# MarR family regulator for hemolysin: notes on a minibinder

The surface covered by the binder is a largely greasy patch formed mainly by the target's helices, with acidic residues around it. The target is the MarR family transcriptional regulator for hemolysin from unclassified Aminobacter, and the sequence used may be only one domain of it. MarR proteins are DNA-binding regulators of transcription.

Target sequence: MHDMSSIVKSLDRHFGATGRDRLGRLFGGVLRRWRRHVDEVFREEGFTEGTRAPLILLYDLDEPVRQKHLADELGLDPTALVRVIGVLSRRGLVECIADPADRRGKLISLTQAGRECAQRLIGQIVEIERRLFSDVTDDELAVVRTVFAKVMARLASG

The greasy part of the patch includes the target's Phe27, Leu31, Trp34, Ile56, Ile122, Ile125, Val126, Phe148 and Met152. The acidic residues include its Glu49, Asp60, Asp72, Glu73 and Glu129. Tyr59 offers both an aromatic ring and a polar group.

The binder is a 63-residue minibinder with two helices joined by a loop.

Starting sequence: MSEEAKSYLKRAESYQKAYEKRLEREAREDGGGERRRRREELSSWFFFEFMFALLMAIVLASS

Predicted structure:
Amino acid sequence: MHDMSSIVKSLDRHFGATGRDRLGRLFGGVLRRWRRHVDEVFREEGFTEGTRAPLILLYDLDEPVRQKHLADELGLDPTALVRVIGVLSRRGLVECIADPADRRGKLISLTQAGRECAQRLIGQIVEIERRLFSDVTDDELAVVRTVFAKVMARLASG
Amino acid sequence: MSEEAKSYLKRAESYQKAYEKRLEREAREDGGGERRRRREELSSWFFFEFMFALLMAIVLASS
């Protein structure tokens, strides 16, 4: 079992006394470990970030959705979404039908199996987050949200 | 910034909007039960995906 003090000291050796030095490397290290943990949980289910996100968003929307709208909501290129929807459809998790109001478009909805799968995935992710953040106070989490909002604004503005 | 970094930033923005929409729905809805608990779990999931996408954008923009 790793001591938190030992982990912090290791990070300080690599990233400087204030923690501002090489912040991209710090975030990269955290991201890789976090992703590895999540990927291990979902490996037996055969889901990646790209395939589970559409499934979960369709569950949240709880109605047939235009394919273009789903792509926009996910921030995905429409071609990439078509491929992902094909994978989910072959697994029996979603259905695609022609949009009666626009013959160029498609409506996508969950099957019952897709709904049940989405519920299970949501529960697993929430439990992972609860455990990962168990030692993080609400005040600390609020600070993290503020920091990420600031960084996001800078990246968006160029 | 690379096209890959821009893609992750766009995804982060979309997840943030989804998270905010879920929080707004939760604040307006009355009552409890399994449906309410599932909606709260959804907002947590959207925040999780937002953090992932933003971290990816930061890492790619830093390289």

The structures and the binding outcomes below are all computed: they are a prediction model's plausible guesses, and nothing here was measured. The starting design had no reliably modelled position on the target. Each design was made from the reference, meaning the best design so far, and its changes were kept only if it was predicted to bind better.

1. The binder was altered by Phe50His + Phe52Leu. Its predicted grip on the target was thereby loosened. Both positions are in helix 2, within a run of mostly aromatic residues. His is more polar than Phe, while Leu stays greasy but loses the ring. Neither the old nor the new side chains had a dependable placement, so no contacts explain the result. The reference stayed as it was.

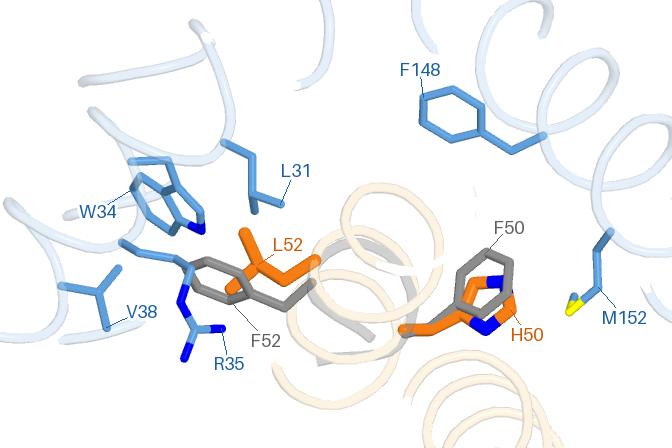
Close-up of Phe50His and Phe52Leu, with old side chains in gray, new ones in orange and target residues, including Trp34, Phe148 and Met152, in blue. Only one of the repeated predictions is pictured each time, with dashes for its possible hydrogen bonds; the text counts only contacts that most of the models share.

2. The target was next modelled with the Phe48His + Phe50Tyr variant, which was predicted to associate less readily than the reference. Both changes are again in helix 2, and both add polarity to a greasy stretch. That may have counted against them, but with no trustworthy pose before or after, this is only a guess from chemistry. Neither change was kept.

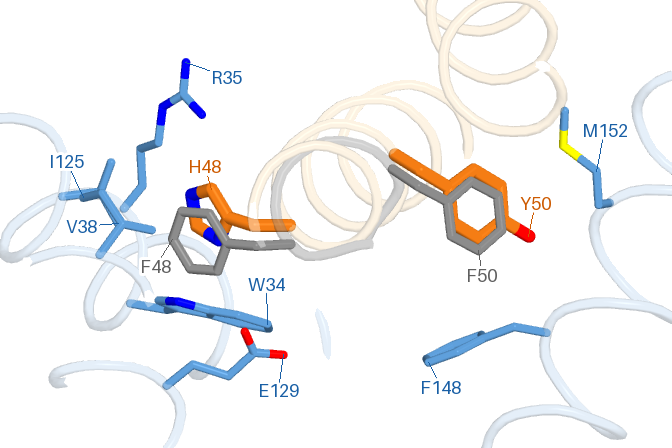
Close-up of Phe48His and Phe50Tyr near the target's Trp34, Ile125, Glu129 and Phe148.

3. What Arg22Asp + Leu55Phe produced, where the target was concerned, was weaker predicted binding. Arg22 is in helix 1, and its change reversed a charge from positive to negative. Leu55 is in helix 2, where Phe brought a bulkier, aromatic side chain. The model placed neither version securely, so the contacts cannot say which change mattered. The reference was unchanged.

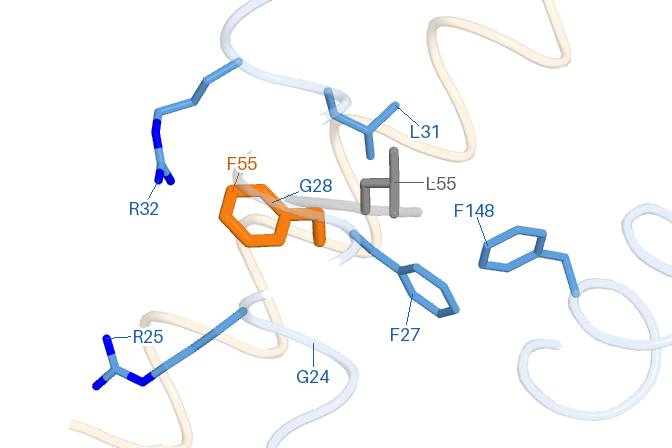
Close-up of Leu55Phe near the target's Phe27, Leu31 and Phe148.

4. Trp45Phe + Met51Phe + Phe52Lys was predicted to make the binder bind the target better. All three positions are in helix 2, and contacts could now be read with confidence. Phe45 lay against the target's Ile56, Ile122, Ile125 and Val126, and Phe51 against its Trp34, Val144 and Phe148. Lys52 rested on Trp34 and formed a salt bridge with Glu129. The likely reason is a match of greasy with greasy and of positive with negative, though the three changes cannot be ranked. All three were carried forward in the new reference.

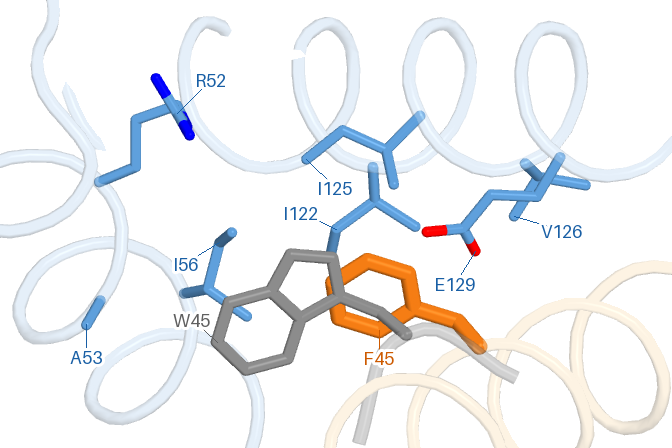
Close-up of Trp45Phe near the target's Ile56, Ile122, Ile125 and Val126.

5. The entry for Glu41Arg + Lys52Gln lists its predicted effect on binding as unfavorable. Both residues are in helix 2. Arg41 kept Glu41's contact with the target's Val126 and added Ile122. Gln52 stayed on Trp34 and gained a hydrogen bond with it, but the salt bridge to Glu129 was gone. In helix 1, Arg11 formed a salt bridge with the target's Glu49, while Ser7 lost its hydrogen bond to the backbone of Gly75. Losing the charge pairing at position 52 may explain the drop, since Gln is neutral. The reference stood.

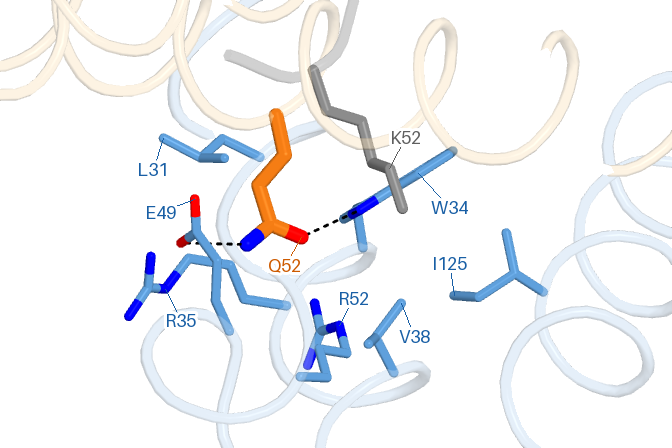
Close-up of Lys52Gln near the target's Leu31, Trp34 and Ile125.

6. The binder was altered by Phe51Leu + Lys52His. Its predicted grip on the target was thereby greatly loosened. In the reference, Phe51 lay on the target's Trp34, Val144 and Phe148, and Lys52 paired with Glu129. With Leu and His in their places, the model no longer settled on a pose. One change removed an aromatic ring and the other a dependable positive charge, and either loss could have contributed. Neither change was kept.

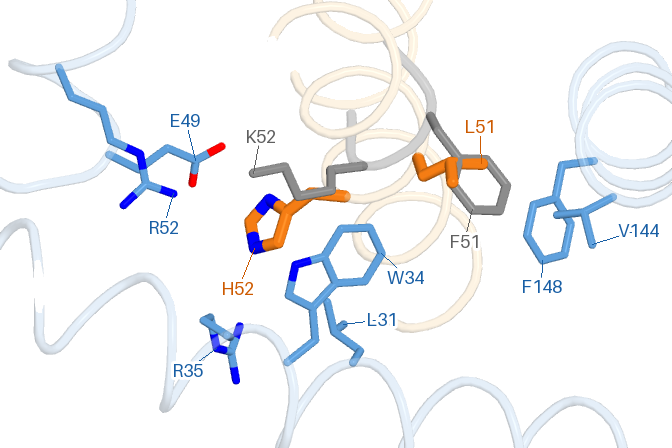
Close-up of Phe51Leu and Lys52His near the target's Trp34, Val144 and Phe148.

7. The target was then modelled with the Ser14His + Glu41Trp variant, which was predicted to associate less readily than the reference. In helix 1, Ser14 had hydrogen-bonded to both the side chain and the backbone of the target's Glu73. His14 kept only the side-chain bond and moved against Leu57. In helix 2, Trp41 touched Ile122, Gly123 and Val126, where Glu41 had touched only Val126. The wider contact at position 41 did not bring a better prediction, and the contacts do not settle why. The reference remained.

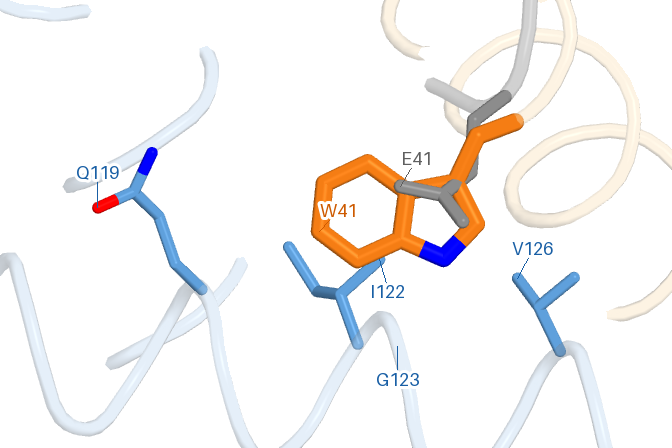
Close-up of Glu41Trp near the target's Gln119, Ile122, Gly123 and Val126.

8. What Glu24Arg + Leu42Asp produced, where the target was concerned, was tighter predicted binding. Leu42, in helix 2, had lain against the target's Tyr59 and Ile122. Asp42 gave up Ile122 but stayed on Tyr59 and formed a hydrogen bond with it, which Leu's side chain cannot do. That bond is a plausible reason for the gain. Position 24, in helix 1, had no steady contact with the target before or after, though its part cannot be ruled out. Helix 1 also gained contacts: Ser7 with the backbone of Leu74, Lys10 with Glu73 and Ser14 with Leu57. Both changes entered the new reference.

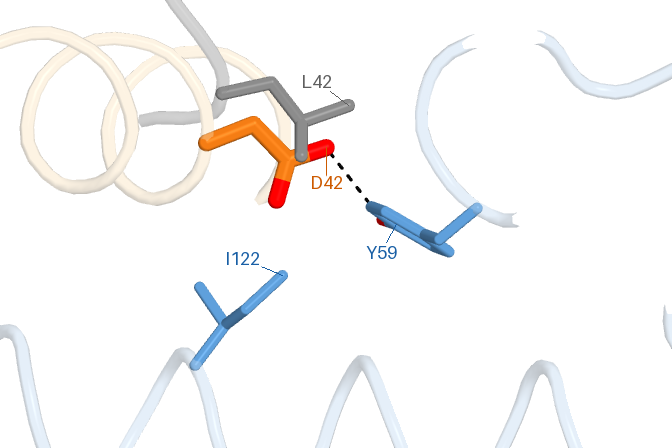
Close-up of Leu42Asp near the target's Tyr59 and Ile122.

9. Asp42Asn + Lys52Gly + Ile58Gln was predicted to make the binder bind the target much worse. All three are in helix 2. Asp42 had bonded to the target's Tyr59. Lys52 had rested on Leu31 and Trp34 while pairing with Glu129. Ile58 had lain against Phe27, Phe148 and Val151. After the changes the pose was no longer reliable. Gly52 has no side chain to pair with Glu129, and Gln58 puts a polar group where the neighbors are greasy. Which loss weighed most is unknown, and the reference stayed.

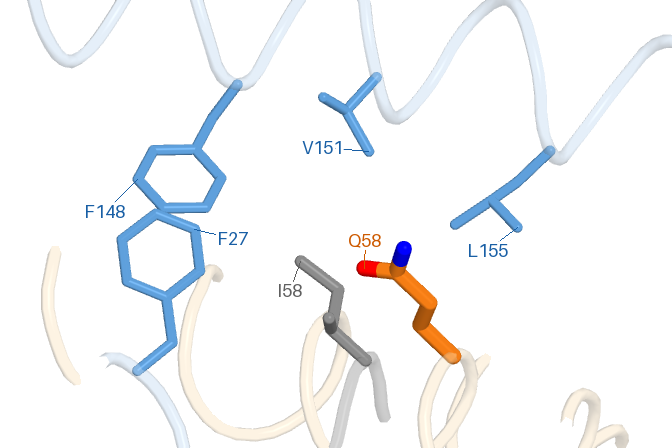
Close-up of Ile58Gln near the target's Phe27, Phe148, Val151 and Leu155.

10. The entry for Lys10Glu + Phe46Asn lists its predicted effect on binding as strongly unfavorable. Lys10, in helix 1, had lain along the target's Asp72, Glu73 and Gly75. Phe46, in helix 2, had covered Ile56 and Asp60. Neither new side chain was placed with confidence. A negative Glu facing two acidic residues would be expected to repel them, and Asn offers less greasy surface than Phe. The two effects cannot be separated. Neither change was kept.

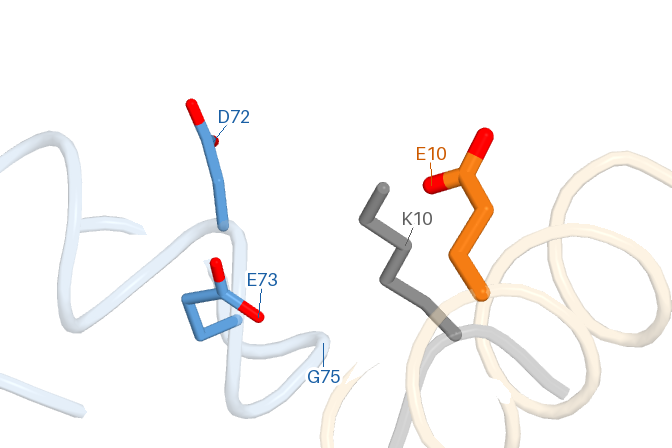
Close-up of Lys10Glu near the target's Asp72, Glu73 and Gly75.

11. The binder was altered by Ala12Glu + Arg38Ser. Its predicted grip on the target was thereby greatly loosened. Ala12, in helix 1, had only grazed the target's Met152, and Arg38, in helix 2, had rested on Gln119. Glu12 and Ser38 held no steady contact. Helix 1 also shifted: Ser7 lost its bond to the backbone of Leu74, Leu9 left Leu155, and Arg11 and Tyr15 moved onto Ala53. A charged Glu beside greasy Met152 is one possible cause. The reference stood.

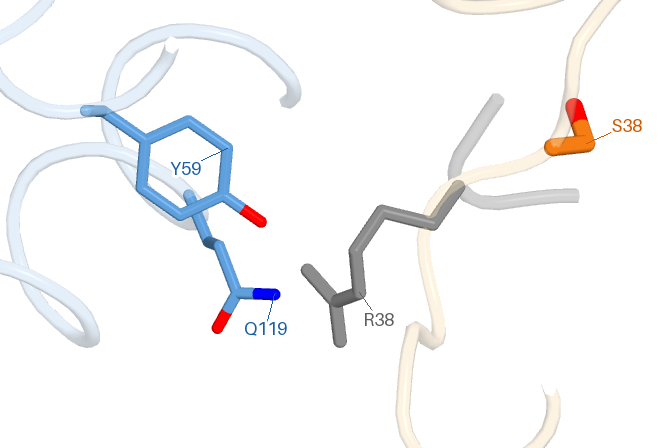
Close-up of Arg38Ser near the target's Tyr59 and Gln119.

12. The target was modelled with the Met1Phe + Phe45Gly variant, which was predicted to associate far less readily than the reference. Met1, in the loose start of the chain, had only brushed the target's Leu155. Phe45, in helix 2, had filled the space beside Ile56, Ile122 and Ile125. The pose became unreliable. Gly has no side chain with which to cover those isoleucines, which probably hurt, although Met1Phe came along with it. Neither change was kept.

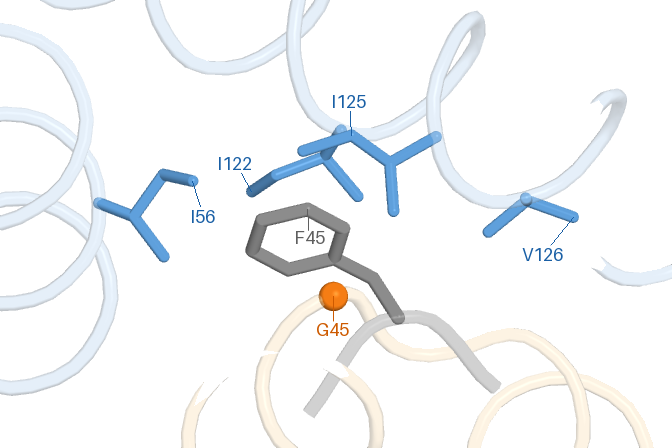
Close-up of Phe45Gly near the target's Ile56, Ile122, Ile125 and Val126.

13. What Glu41Arg + Phe47Leu produced, where the target was concerned, was tighter predicted binding. Both are in helix 2. Arg41 hydrogen-bonded to the target's Tyr59 and lay on Ile122 and Val126, where Glu41 had reached only Val126. Leu47 kept Phe47's contact with Arg145. Phe45 gained Val126 and Tyr8 gained Glu49, while Arg38 left Gln119 and Ile58 left Phe148. The added bond to Tyr59 may have helped. Arg41 had also appeared in design 5, which was predicted to be worse, but there it came with the loss of Lys52 and made no such bond. Both changes joined the new reference.

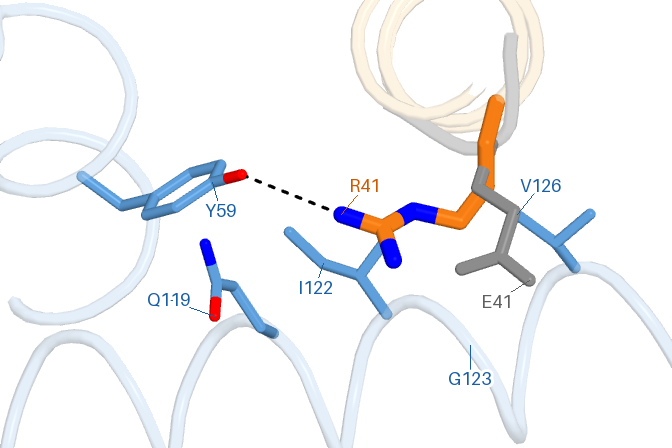
Close-up of Glu41Arg near the target's Tyr59, Ile122, Gly123 and Val126.

14. Arg37Glu + Ser44Leu was predicted to make the binder bind the target about as well as before. Both are in helix 2. Position 37 had no steady contact in either version, despite its reversed charge. Ser44 had none either, and Leu44 only skimmed the target's Val126, Arg130 and Leu141. Phe46 gained Tyr59 and Leu47 gained Leu141, while Tyr15 lost Leu57. Small gains and losses may have offset each other. The reference was kept.

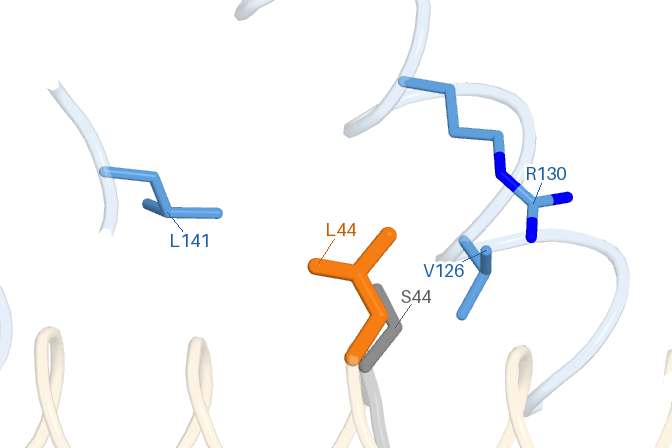
Close-up of Ser44Leu near the target's Val126, Arg130 and Leu141.

15. The entry for Gln16Tyr + Lys21Arg lists its predicted effect on binding as unfavorable. Both are in helix 1. Gln16 had lightly touched the target's Ala149 and Met152, and Tyr16 lightly touched Arg145 instead. Lys21 had made both a salt bridge with Asp60 and a hydrogen bond to its backbone. Arg21, with the same charge, kept only the salt bridge. That lost bond may have contributed, as may the loss of Tyr8 from Glu49 and Lys10 from Glu73. Neither change was kept.

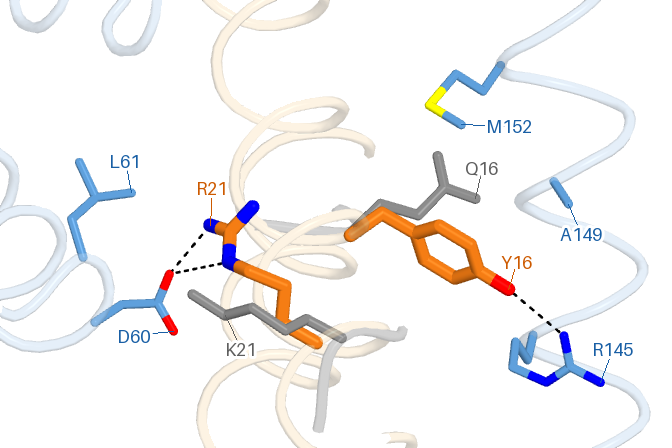
Close-up of Gln16Tyr and Lys21Arg near the target's Asp60, Arg145, Ala149 and Met152.

16. The binder was altered by Tyr19Trp + Ser44Leu + Leu55Met. Its predicted grip on the target was thereby kept about as it was. Trp19, in helix 1, stayed on the target's Arg145 as Tyr19 had. In helix 2, Leu44 now lay on Arg130. Met55 kept Phe27, Leu31 and Phe148 but exchanged Trp34 for Val30. Each replacement at positions 19 and 55 resembles the original, which probably explains the small effect. The reference was unchanged.

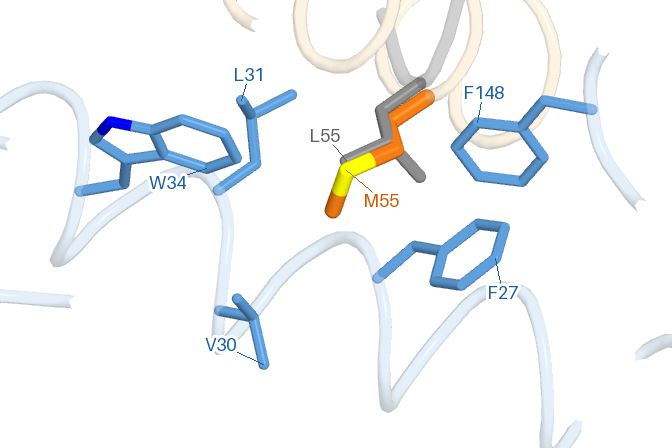
Close-up of Leu55Met near the target's Phe27, Val30, Leu31, Trp34 and Phe148.

17. The target was modelled with the Glu49Asp + Lys52Arg variant, which was predicted to associate far less readily than the reference. Both are in helix 2, and both changes keep the charge. The binder's Glu49 had sat near the target's Glu129, a like charge, while Lys52 paired with that same Glu129 and rested on Leu31 and Trp34. The pose was lost. Charge alone does not account for this, so side-chain size may matter here, but the contacts do not show how. The reference stood.

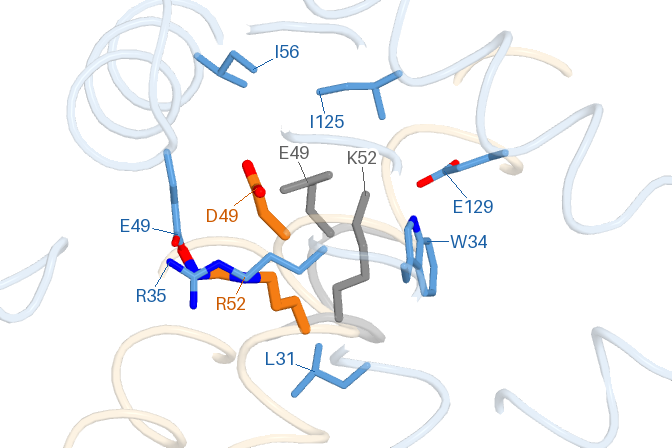
Close-up of Glu49Asp and Lys52Arg near the target's Leu31, Trp34 and Glu129.

18. What Tyr15Val + Arg41Leu produced, where the target was concerned, was much weaker predicted binding. Tyr15, in helix 1, had covered the target's Leu57, and the smaller Val15 held no steady contact. In helix 2, Leu41 stayed on Ile122 but lost Val126 and the hydrogen bond to Tyr59, which a Leu side chain cannot make. Ser7, Tyr8 and Lys10 also lost contacts in helix 1. Both changes plausibly contributed, and neither was kept.

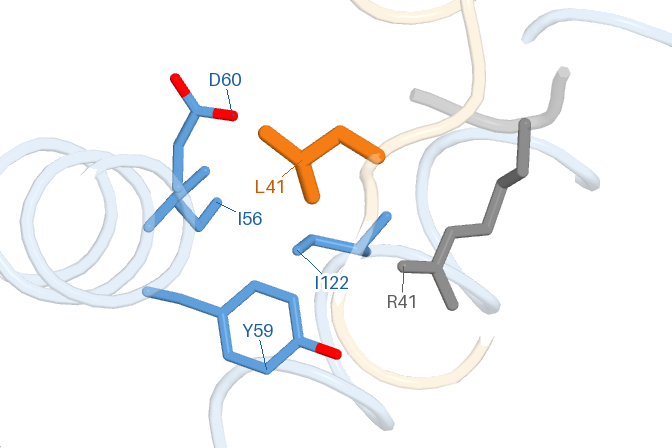
Close-up of Arg41Leu near the target's Ile56, Tyr59 and Ile122, with the old binder laid onto the new pose.

The overall best was design 13. It carries Glu24Arg, Glu41Arg, Leu42Asp, Trp45Phe, Phe47Leu, Met51Phe and Phe52Lys, and it was predicted to bind far better than the starting design, with a confident pose.

Final sequence: MSEEAKSYLKRAESYQKAYEKRLRREAREDGGGERRRRRERDSSFFLFEFFKALLMAIVLASS

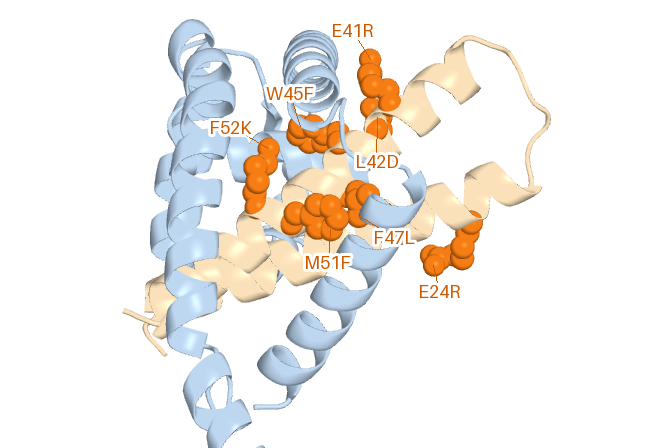
The whole final complex, with the target in pale blue, the binder in pale orange and the side chains that differ from the start as orange spheres.

What this target wants from a binder

The predictions favor a greasy helix 2 with a few well-placed polar residues. Phe45 covers the target's Ile56, Ile122, Ile125 and Val126, while Phe51 covers Trp34, Val144 and Phe148. Leu55 and Ile58 extend this greasy contact to Phe27. Large aromatic side chains look best at 45 and 51, though Gly45 and Leu51 were each tried alongside another change.

Position 52 favors Lys, which pairs with Glu129 and rests on Trp34. Gln, His, Gly and Arg there all appeared in designs predicted to be worse, always with other changes. Near Tyr59, polar side chains at 41 and 42 are favored: Arg41 and Asp42 both bond to it in the best design.

Helix 1 should bring positive charge to the target's acidic residues: Lys10 to Asp72 and Glu73, Arg11 to Glu49, and Lys17 to Glu73, with Lys21 and Arg22 to Asp60. Ser14 adds hydrogen bonds to Glu73, and Tyr15 covers Leu57.

The predictions advise against negative charge at position 10, loss of bulk at 45, and polar side chains at 46 or 58, with the caution that none of these was tested alone. Positions 19, 37, 44 and 55 tolerated the changes in designs 14 and 16, so they look like safer places to explore.